The target is a histidine triad nucleotide-binding protein from Aminiphilus.

Target sequence: MNEMCLFCGICRGAVAAQVIRQDEWTVSFRDINPVAPGHVLVVPRKHVPSAAQCDDPEMWGHLMCAVVETARAVGFEERGYRLVVNCGEEACQTIPHLHVHLLSGRRFSWPPG

Starting binder sequence: SNKSLRRRKRRARRRFRRKFRRELKEAVKKGESKKEFSLKAFQEIAKMARENGFSGQERDELLQESWKKIVEALKNQ

In silico complex, binder last:
Amino acid sequence: MNEMCLFCGICRGAVAAQVIRQDEWTVSFRDINPVAPGHVLVVPRKHVPSAAQCDDPEMWGHLMCAVVETARAVGFEERGYRLVVNCGEEACQTIPHLHVHLLSGRRFSWPPG
Amino acid sequence: SNKSLRRRKRRARRRFRRKFRRELKEAVKKGESKKEFSLKAFQEIAKMARENGFSGQERDELLQESWKKIVEALKNQ
């Protein structure tokens, strides 16, 4: 846990958030300014600064399983959803805590970005 | 225009930061919890970002900046 990290604060309940589900390894919560009708963030409880710094296959497994379970819980399965992990400045990572964007509720463009 | 939008965003950030500093000082005096104060401040950031067309990046920078200041201010009580 990093006391100065906003997402660590959400994971330990120090920062209010709309938490959807959580388990021993992850917390899923709604983005405060959604960019799609459905926009959820799924984060590890452990402070991992970016995808490039996560070399633990079990953590990736916990994150991806949590994303799928969260998508079911919020009803994104039928329309489909898109997962986005931003790593680094040009990829628009702004909070230095690994997070998966789970997006749904509209048609998304291809290619990305 | 892009200049007009940038000026509007700059004014909005300045107004928020001024209000935030004042309110944080009062929260420290009252012993308000980090959770209670950050909820209000983050709701204001979310509202301002929507009203002024802030990007997710611009919003997130303010959220993280504000959280750090909240933690530091209560740490020094």
């Amino acid at each position: 846990m990093n006391e100065m990290c906003l997402f660590c604060g959400i994971c330990r309940g120090a920062v209010a958030a709309q938490v959807i589900r959580q388990d021993e390894w992850t917390v899923s919560f709604r983005d405060i300014n959604p960019v799609a009708p459905g926009h959820v963030l799924v984060v590890p409880r452990k402070h991992v600064p970016s995808a490039a710094q996560c070399d633990d296959p079990e953590m990736w497994g916990h994150l991806m399983c949590a994303v799928v379970e969260t998508a079911r819980a919020v009803g994104f399965e039928e329309r489909g959803y898109r997962l986005v992990v931003n790593c680094g400045e040009e990829a628009c990572q702004t909070i230095p805590h690994l997070h998966v964007h789970l997006l749904s509720g509209r048609r998304f463009s291809w290619p990305p970005g | 225009s892009n200049k007009s939008l940038r000026r509007r965003k700059r004014r909005a950030r300045r107004r928020f930061r001024r209000k935030f500093r004042r309110e944080l000082k009062e929260a420290v005096k009252k012993g308000e919890s980090k959770k209670e104060f950050s909820l209000k401040a983050f709701q204001e950031i979310a509202k301002m970002a929507r009203e002024n067309g802030f990007s997710g990046q611009e919003r997130d920078e303010l959220l993280q900046e504000s959280w750090k200041k909240i933690v530091e201010a209560l740490k020094n009580q």

None of these binders has been made or assayed; all structures and outcomes are computed predictions.

## Mutant 1

The binder receives Arg50→Leu and Asp60→Glu. Arg50 grazes target Ile32 and Asn33, while Asp60 hydrogen-bonds to target Thr94 and rests against Ile95. In silico, the mutant falls far below its parent sequence, the starting binder, and is discarded. No reliable binding pose emerges, so contacts cannot explain the loss or assign it to either change.

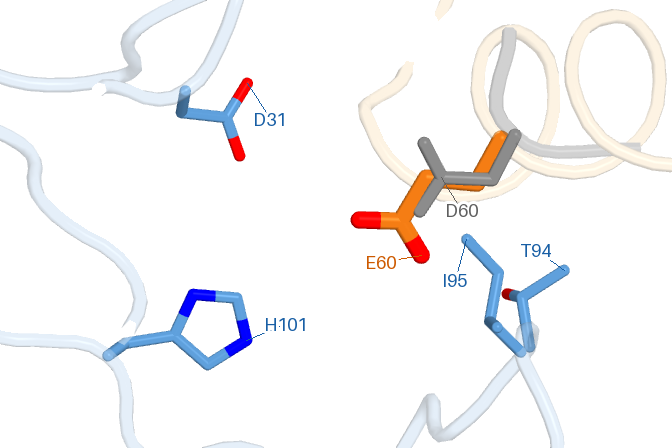
Asp60→Glu, with the old side chain gray, the new one orange, and target Asp31, Thr94, Ile95 and His101 blue. The close-ups each come from a single predicted structure, whose polar contacts are dashed; the discussion ignores those that don't recur across predictions.

## Mutant 2

Glu61→Lys reverses the charge of a helix 3 residue with no persistent target contact. The mutant performs about as well as the parent sequence, which is retained. Lys61 now leans on target Thr94 while Asp60 stops packing there, possibly an even exchange.

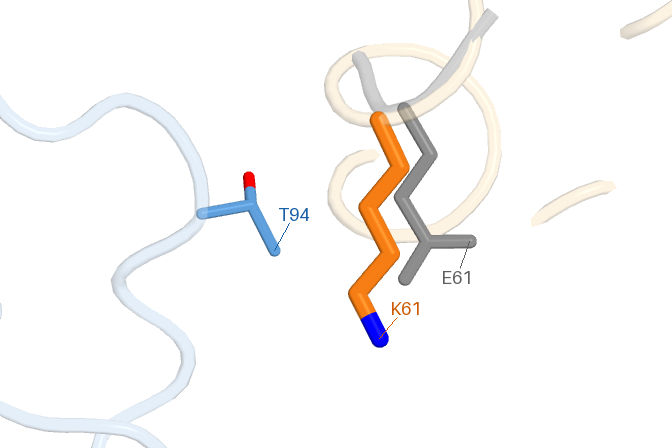
Glu61→Lys beside target Thr94.

## Mutant 3

Glu61→Lys returns with Arg59→His. Arg59, also in helix 3, forms a salt bridge with target Asp31, lies against Asn33 and hydrogen-bonds to its backbone. This mutant outperforms the parent sequence in silico, and both changes are carried forward.

His59 keeps only the packing against Asn33, and Lys61 makes no lasting contact. Binder Leu63 gains target Leu6, while binder Ala46 loses Ile32 and Asn33. Since Lys61 alone is neutral, His59 probably drives the gain, perhaps because a shorter side chain lets the helix settle differently.

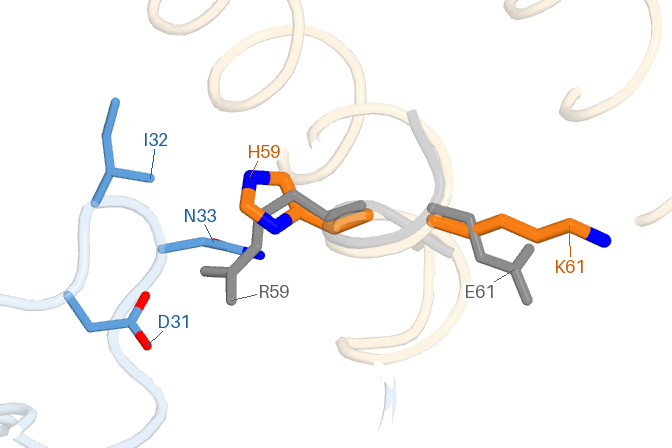
Arg59→His and Glu61→Lys, with target Asp31, Ile32 and Asn33.

## Mutant 4

Lys35→Ser is paired with Asp60→Met. Lys35, in helix 2, hydrogen-bonds to the backbone of target Gly13 and lies along Ala14 and Ala16; Asp60 meets target Thr94 and Ile95. The pair underperforms badly in silico and is dropped.

Met60 packs against target Phe7 and Ile95, but Ser35 only brushes Ala14, and binder Leu39, Gln57 and Lys68 lose contacts. Serine may be too short to secure this edge, although neither change is isolated.

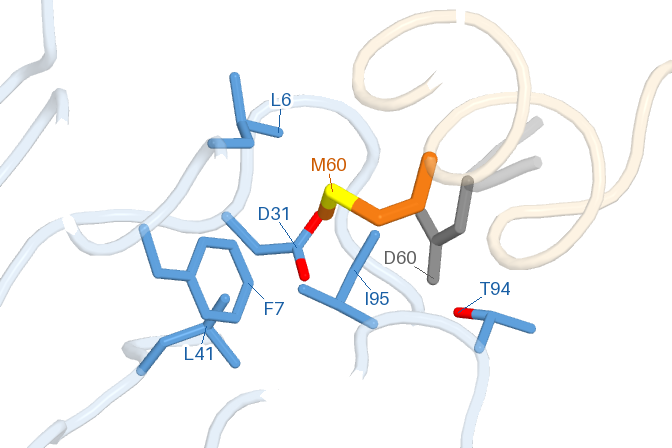
Asp60→Met among target Leu6, Phe7, Asp31, Leu41, Thr94 and Ile95.

## Mutant 5

Ser55→Thr adds a methyl group to a binder loop residue with no regular target contact. In silico it underperforms by a wide margin, so serine stays. Thr55 skims target Asn33 and binder Leu39 gains target Val15, but distant Lys35 loses its hold on Gly13, Ala14 and Ala16. The branched side chain may reshape the loop and shift the adjoining helices.

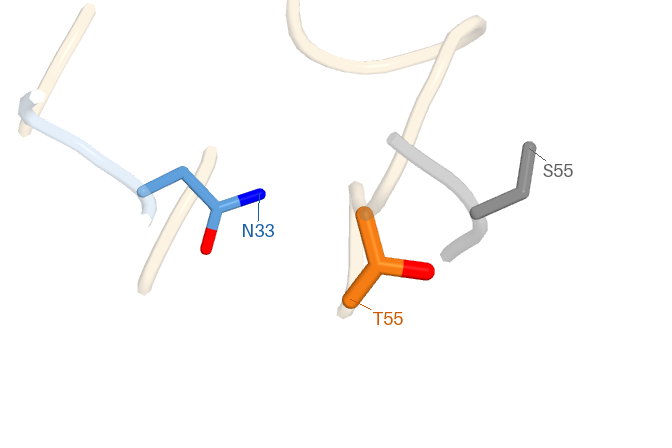
Ser55→Thr near target Asn33.

## Mutant 6

Phe16→Trp enlarges a helix 1 residue that has no sustained contact with the target. The computed result is essentially unchanged, and the change is not kept. Although binder Lys61 now touches target Thr94, Trp16 remains outside the interface, which probably explains the indifference.

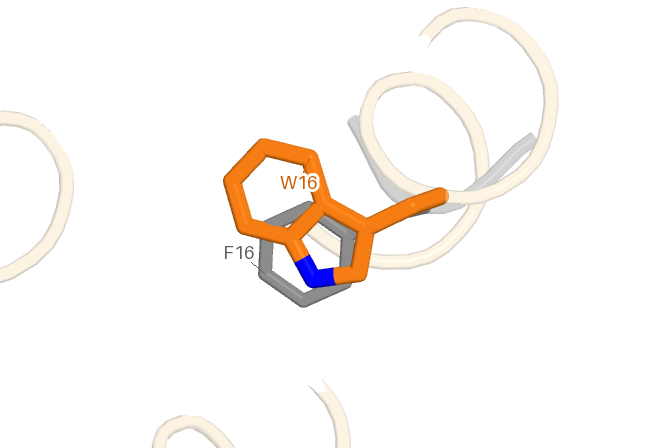
Phe16→Trp, with no target residue close enough to draw.

## Mutant 7

Arg50→Lys in helix 2 accompanies Gly56→His in helix 3. Arg50 lightly touches target Asn33, and Gly56 has no consistent partner. The mutant outperforms in silico and becomes the parent sequence.

Lys50 makes no stable contact, whereas His56 hydrogen-bonds to target Asp31 and nestles among Asp31, Asn33, Val35 and His39. Binder Ala46 regains target Ile32; at target Thr94, Lys61 gains packing, Gln57 loses it and Asp60 loses its hydrogen bond. A polar ring filling the space left by glycine is the likelier source of the gain, though Lys50 may contribute.

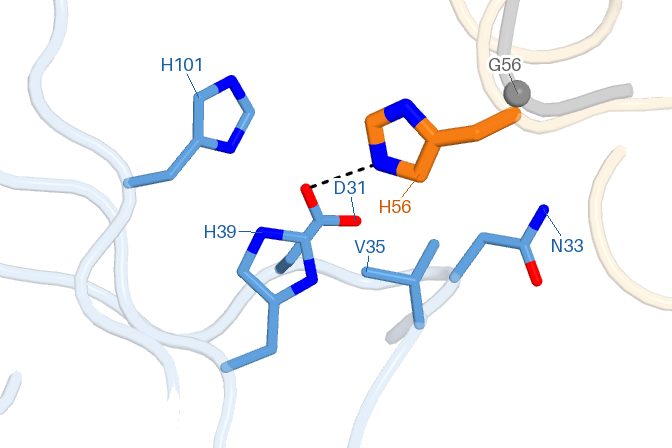
Gly56→His with target Asp31, Asn33, Val35, His39 and His101.

## Mutant 8

Phe16→Trp, away from the interface, is combined with Asp60→Ser. Asp60 now rests on target Thr94 and Ile95, close to the like charge of target Asp31. The mutant roughly matches the parent sequence in silico and is set aside. Ser60 preserves the packing, while binder Leu63 loses target Leu6. Any relief of repulsion may be small or offset by that loss.

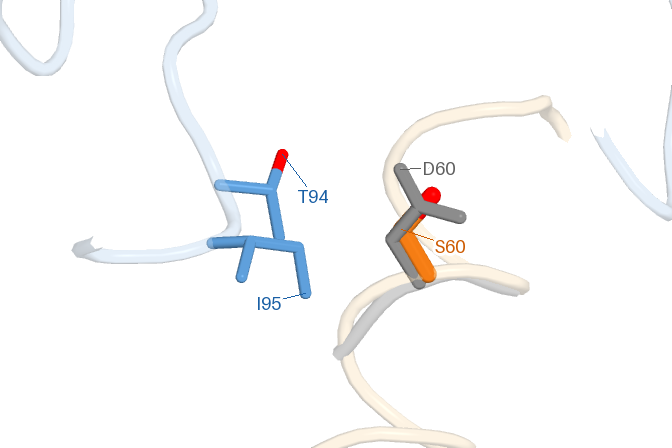
Asp60→Ser beside target Thr94 and Ile95.

## Mutant 9

Lys35→Asn and His56→Lys alter the binder's hydrogen-bond partners for target Gly13 and Asp31, respectively. Together they underperform in silico, and neither is kept.

Asn35 retains the Gly13 bond and adds a backbone bond to Ala14, but loses Ala16. Lys56 forms a salt bridge with Asp31 and bonds to the Asn33 backbone, but loses His39. Binder Trp67 also slips off target Met4. The new polar links may not repay the lost packing, though the responsible change is uncertain.

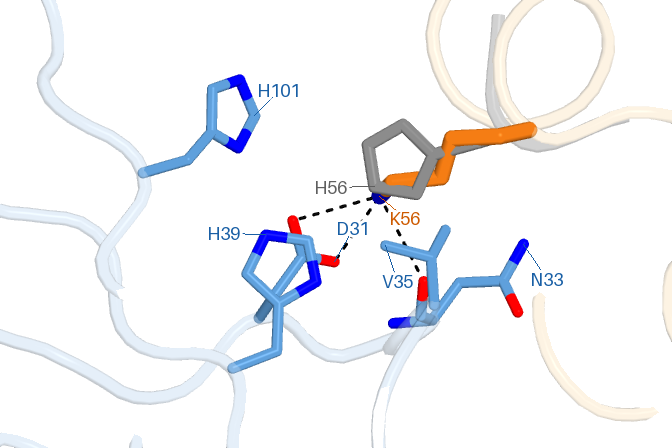
His56→Lys with target Asp31, Asn33, Val35, His39 and His101.

## Mutant 10

Asp60→Met is now made alone, replacing the carboxylate that lies on target Thr94 and Ile95 near Asp31. In silico the mutant outperforms the parent sequence and takes its place.

Met60 covers the same Thr94 and Ile95, and binder Gln57 gains a hydrogen bond to Thr94, although Lys35, Ala46 and His56 shed some packing. Serine also removes the charge, without evident benefit, so methionine's longer nonpolar chain probably matters. The loss in mutant 4 may therefore reflect Ser35 or the earlier background.

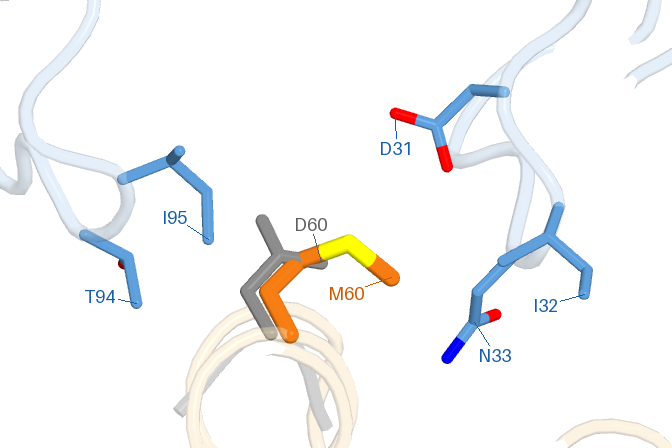
Asp60→Met with target Asp31, Ile32, Asn33, Thr94 and Ile95.

## Mutant 11

Trp67→Leu replaces a helix 3 residue that hydrogen-bonds to the backbone of target Glu3 and Cys5 and contacts Met4, Cys5, Leu6, Ala14 and Val15. The mutant underperforms severely in silico and is rejected. Leu67 reaches only Leu6 and Val15 and makes neither bond. Hydrophobicity alone apparently cannot replace the indole's breadth and hydrogen bonding.

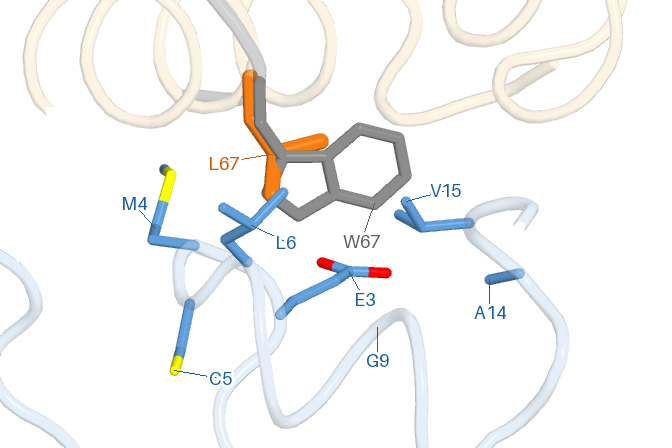
Trp67→Leu among target Glu3, Met4, Cys5, Leu6, Gly9, Ala14 and Val15.

## Mutant 12

The changes are Phe54→Tyr and His59→Tyr. Loop residue Phe54 grazes target Asn33, while His59 packs against it and hydrogen-bonds to it. The parent sequence stays, as the mutant underperforms in silico.

Tyr54 has no lasting contact. Tyr59 touches Ile32 and Asn33 without the hydrogen bond; despite packing gains elsewhere, His56 loses Asn33 and Gln57 its bond to target Thr94. The larger ring at 59 may displace its neighbors, but Tyr54 could share the blame.

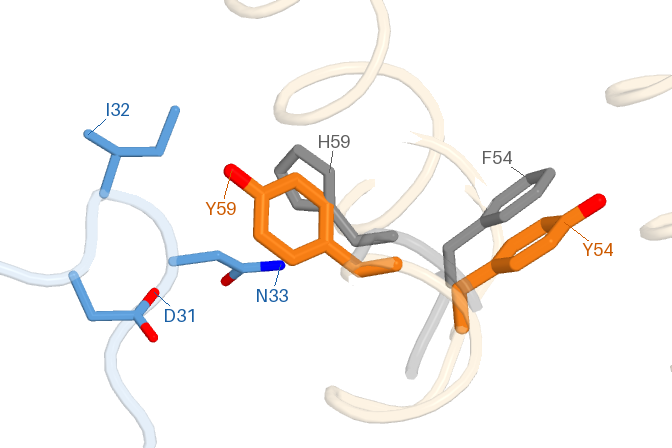
His59→Tyr and Phe54→Tyr, with target Asp31, Ile32 and Asn33.

## Mutant 13

Gln57→Phe and Leu63→Val both fall in helix 3. Gln57 touches target Cys92 and hydrogen-bonds to Thr94; Leu63 meets target Leu6. This combination greatly underperforms in silico and is discarded.

Phe57 contacts Cys92 and Thr94 without the bond, and Val63 still reaches Leu6. However, binder Met60 loses target Ile95, and Trp67 loses Cys5. Either the bulky ring or valine, a poorer helix former, could unseat the helix.

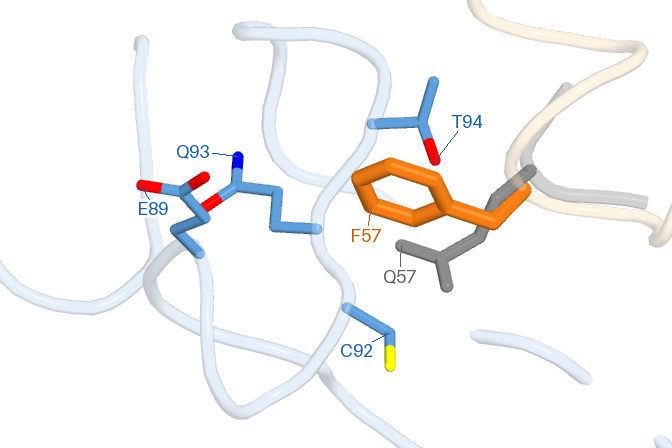
Gln57→Phe with target Glu89, Cys92, Gln93 and Thr94.

## Mutant 14

Ser38→Asn comes with Trp67→Tyr. Ser38, in helix 2, skims target Ala14, while Trp67 spans target Glu3 to Leu6, Ala14 and Val15. The mutant underperforms in silico and is not adopted.

Asn38 only brushes Val15. Tyr67 keeps much of the packing and hydrogen-bonds to target Arg12, but forfeits the backbone bonds, and both it and Lys35 lose Ala14. Tyrosine seems an incomplete substitute, though its effect cannot be separated from that of Asn38.

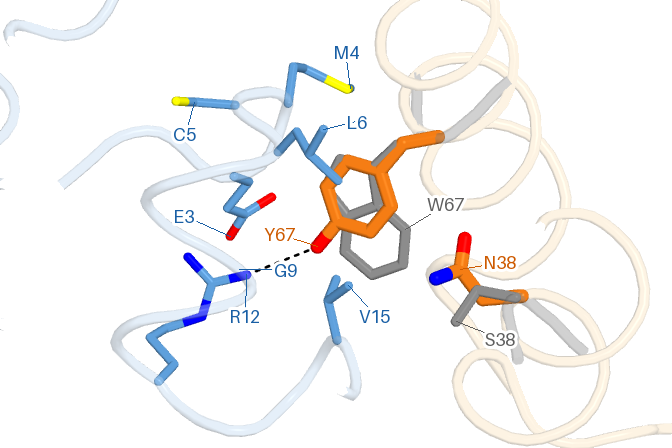
Trp67→Tyr and Ser38→Asn, with target Glu3, Met4, Cys5, Leu6, Gly9, Arg12 and Val15.

## Mutant 15

Val71→His and Glu72→Asp lie late in helix 3, where Val71 contacts target Glu3 and Met4, and Glu72 contacts Met4. In silico the pair underperforms, leaving the parent sequence in place. The new residues keep the same partners, so contacts do not explain the decline.

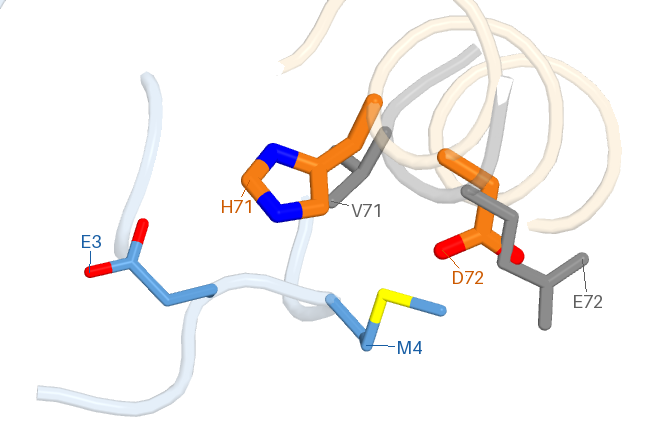
Val71→His and Glu72→Asp beside target Glu3 and Met4.

## Mutant 16

Lys35→Tyr exchanges the residue that bonds to the backbone of target Gly13 and rests on Ala14. It underperforms sharply in silico, and lysine stays. Tyr35 lies against Val15 and Ala16 instead, giving up both original partners. This single change suggests that the hold on Gly13 and Ala14 is worth more than nearby aromatic packing.

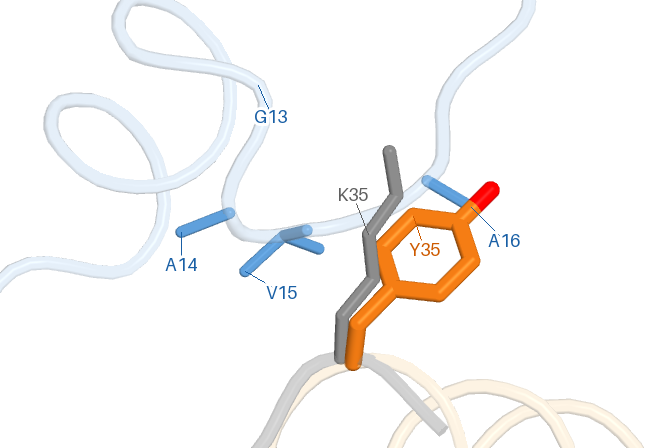
Lys35→Tyr with target Gly13, Ala14, Val15 and Ala16.

## Mutant 17

Lys35→Asn and Trp67→Met affect neighboring patches: Lys35 engages target Gly13 and Ala14, and Trp67 the surface from Glu3 to Leu6, plus Ala14 and Val15. Underperforming heavily in silico, the mutant is dropped. Its placement on the target is too uncertain to interpret, though the result agrees with earlier losses involving these positions.

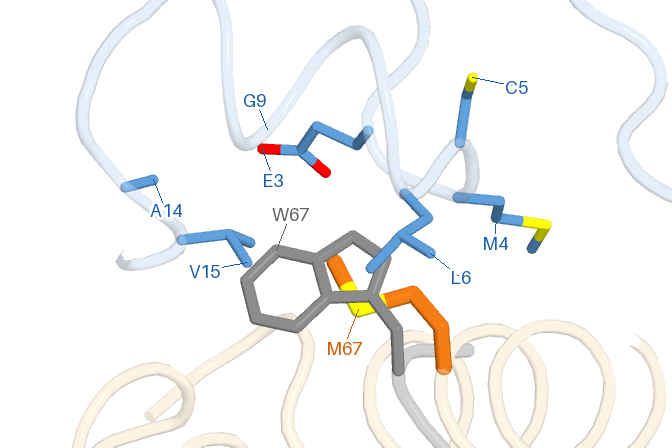
Trp67→Met with target Glu3, Met4, Cys5, Leu6, Gly9, Ala14 and Val15.

## Mutant 18

Lys68→Val and Glu72→Asn remove opposite charges from helix 3. Lys68 grazes target Met4, and Glu72 rests against it. The mutant is about level with the parent sequence in silico and is not kept. Both new residues pack against Met4, suggesting that this contact does not require the charged pair.

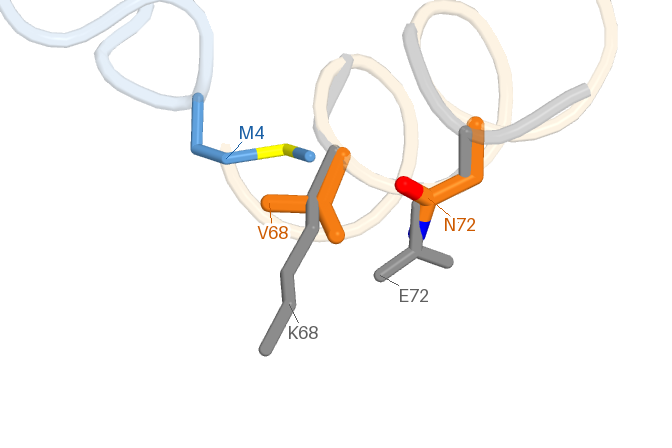
Glu72→Asn and Lys68→Val beside target Met4.

## Mutant 19

Lys61→Arg is combined with Glu72→Gly. Lys61 lightly touches target Thr94, and Glu72 lies on target Met4. Computed performance hardly moves, and the parent sequence stands. Arg61 packs against Thr94, while Gly72 scarcely reaches Met4. Both contacts may be minor, or their effects may cancel.

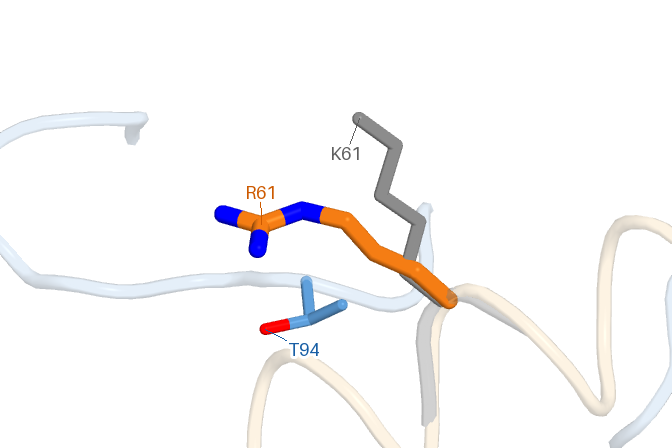
Lys61→Arg beside target Thr94.

## What the predictions favor

The best design is mutant 10, which carries Arg50→Lys, Gly56→His, Arg59→His, Asp60→Met and Glu61→Lys. It far outperforms the starting binder in silico, and its interface is predicted with confidence.

Final sequence: SNKSLRRRKRRARRRFRRKFRRELKEAVKKGESKKEFSLKAFQEIAKMAKENGFSHQEHMKLLQESWKKIVEALKNQ

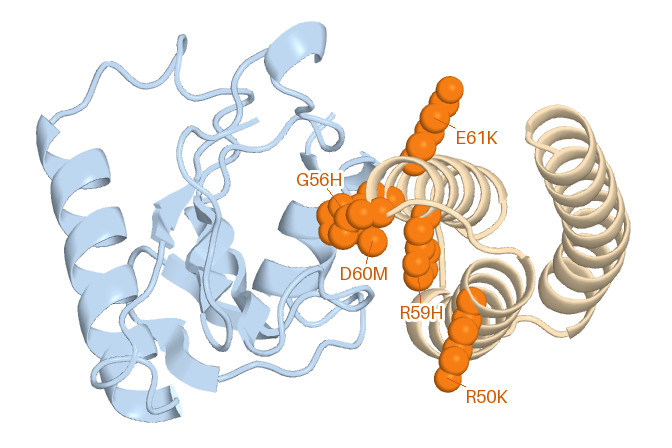
The final complex, with the target pale blue, the binder pale orange and side chains that differ from the start as orange spheres.

Binder helix 3 carries most of the modelled interface. Near the target's N terminus, the predictions favor Trp67, which combines broad packing with backbone hydrogen bonds. Binder Phe42 and Leu63 cover target Leu6, Gln64 bonds to the backbone of target Met4 and Leu6, and Val71 meets target Glu3 and Met4, although none of these is varied alone. From helix 2, the long, flexible Lys35 donates a hydrogen bond to target Gly13.

Facing target Asp31 and Asn33, the predictions favor compact polar rings, His56 and His59; designs with a salt bridge from either position fare less well. Against target Thr94 and Ile95, they favor nonpolar Met60 over aspartate, alongside hydrogen-bonding Gln57.

Binder positions 16, 61, 68 and 72 tolerate some variation. For predicted binding, avoid an acidic residue at 60, a smaller side chain at 67, loss of the Gly13 bond from 35, and threonine at loop position 55. Larger aromatics at 57 or 59 and histidine at 71 also appear unfavorable, though that evidence comes only from paired changes.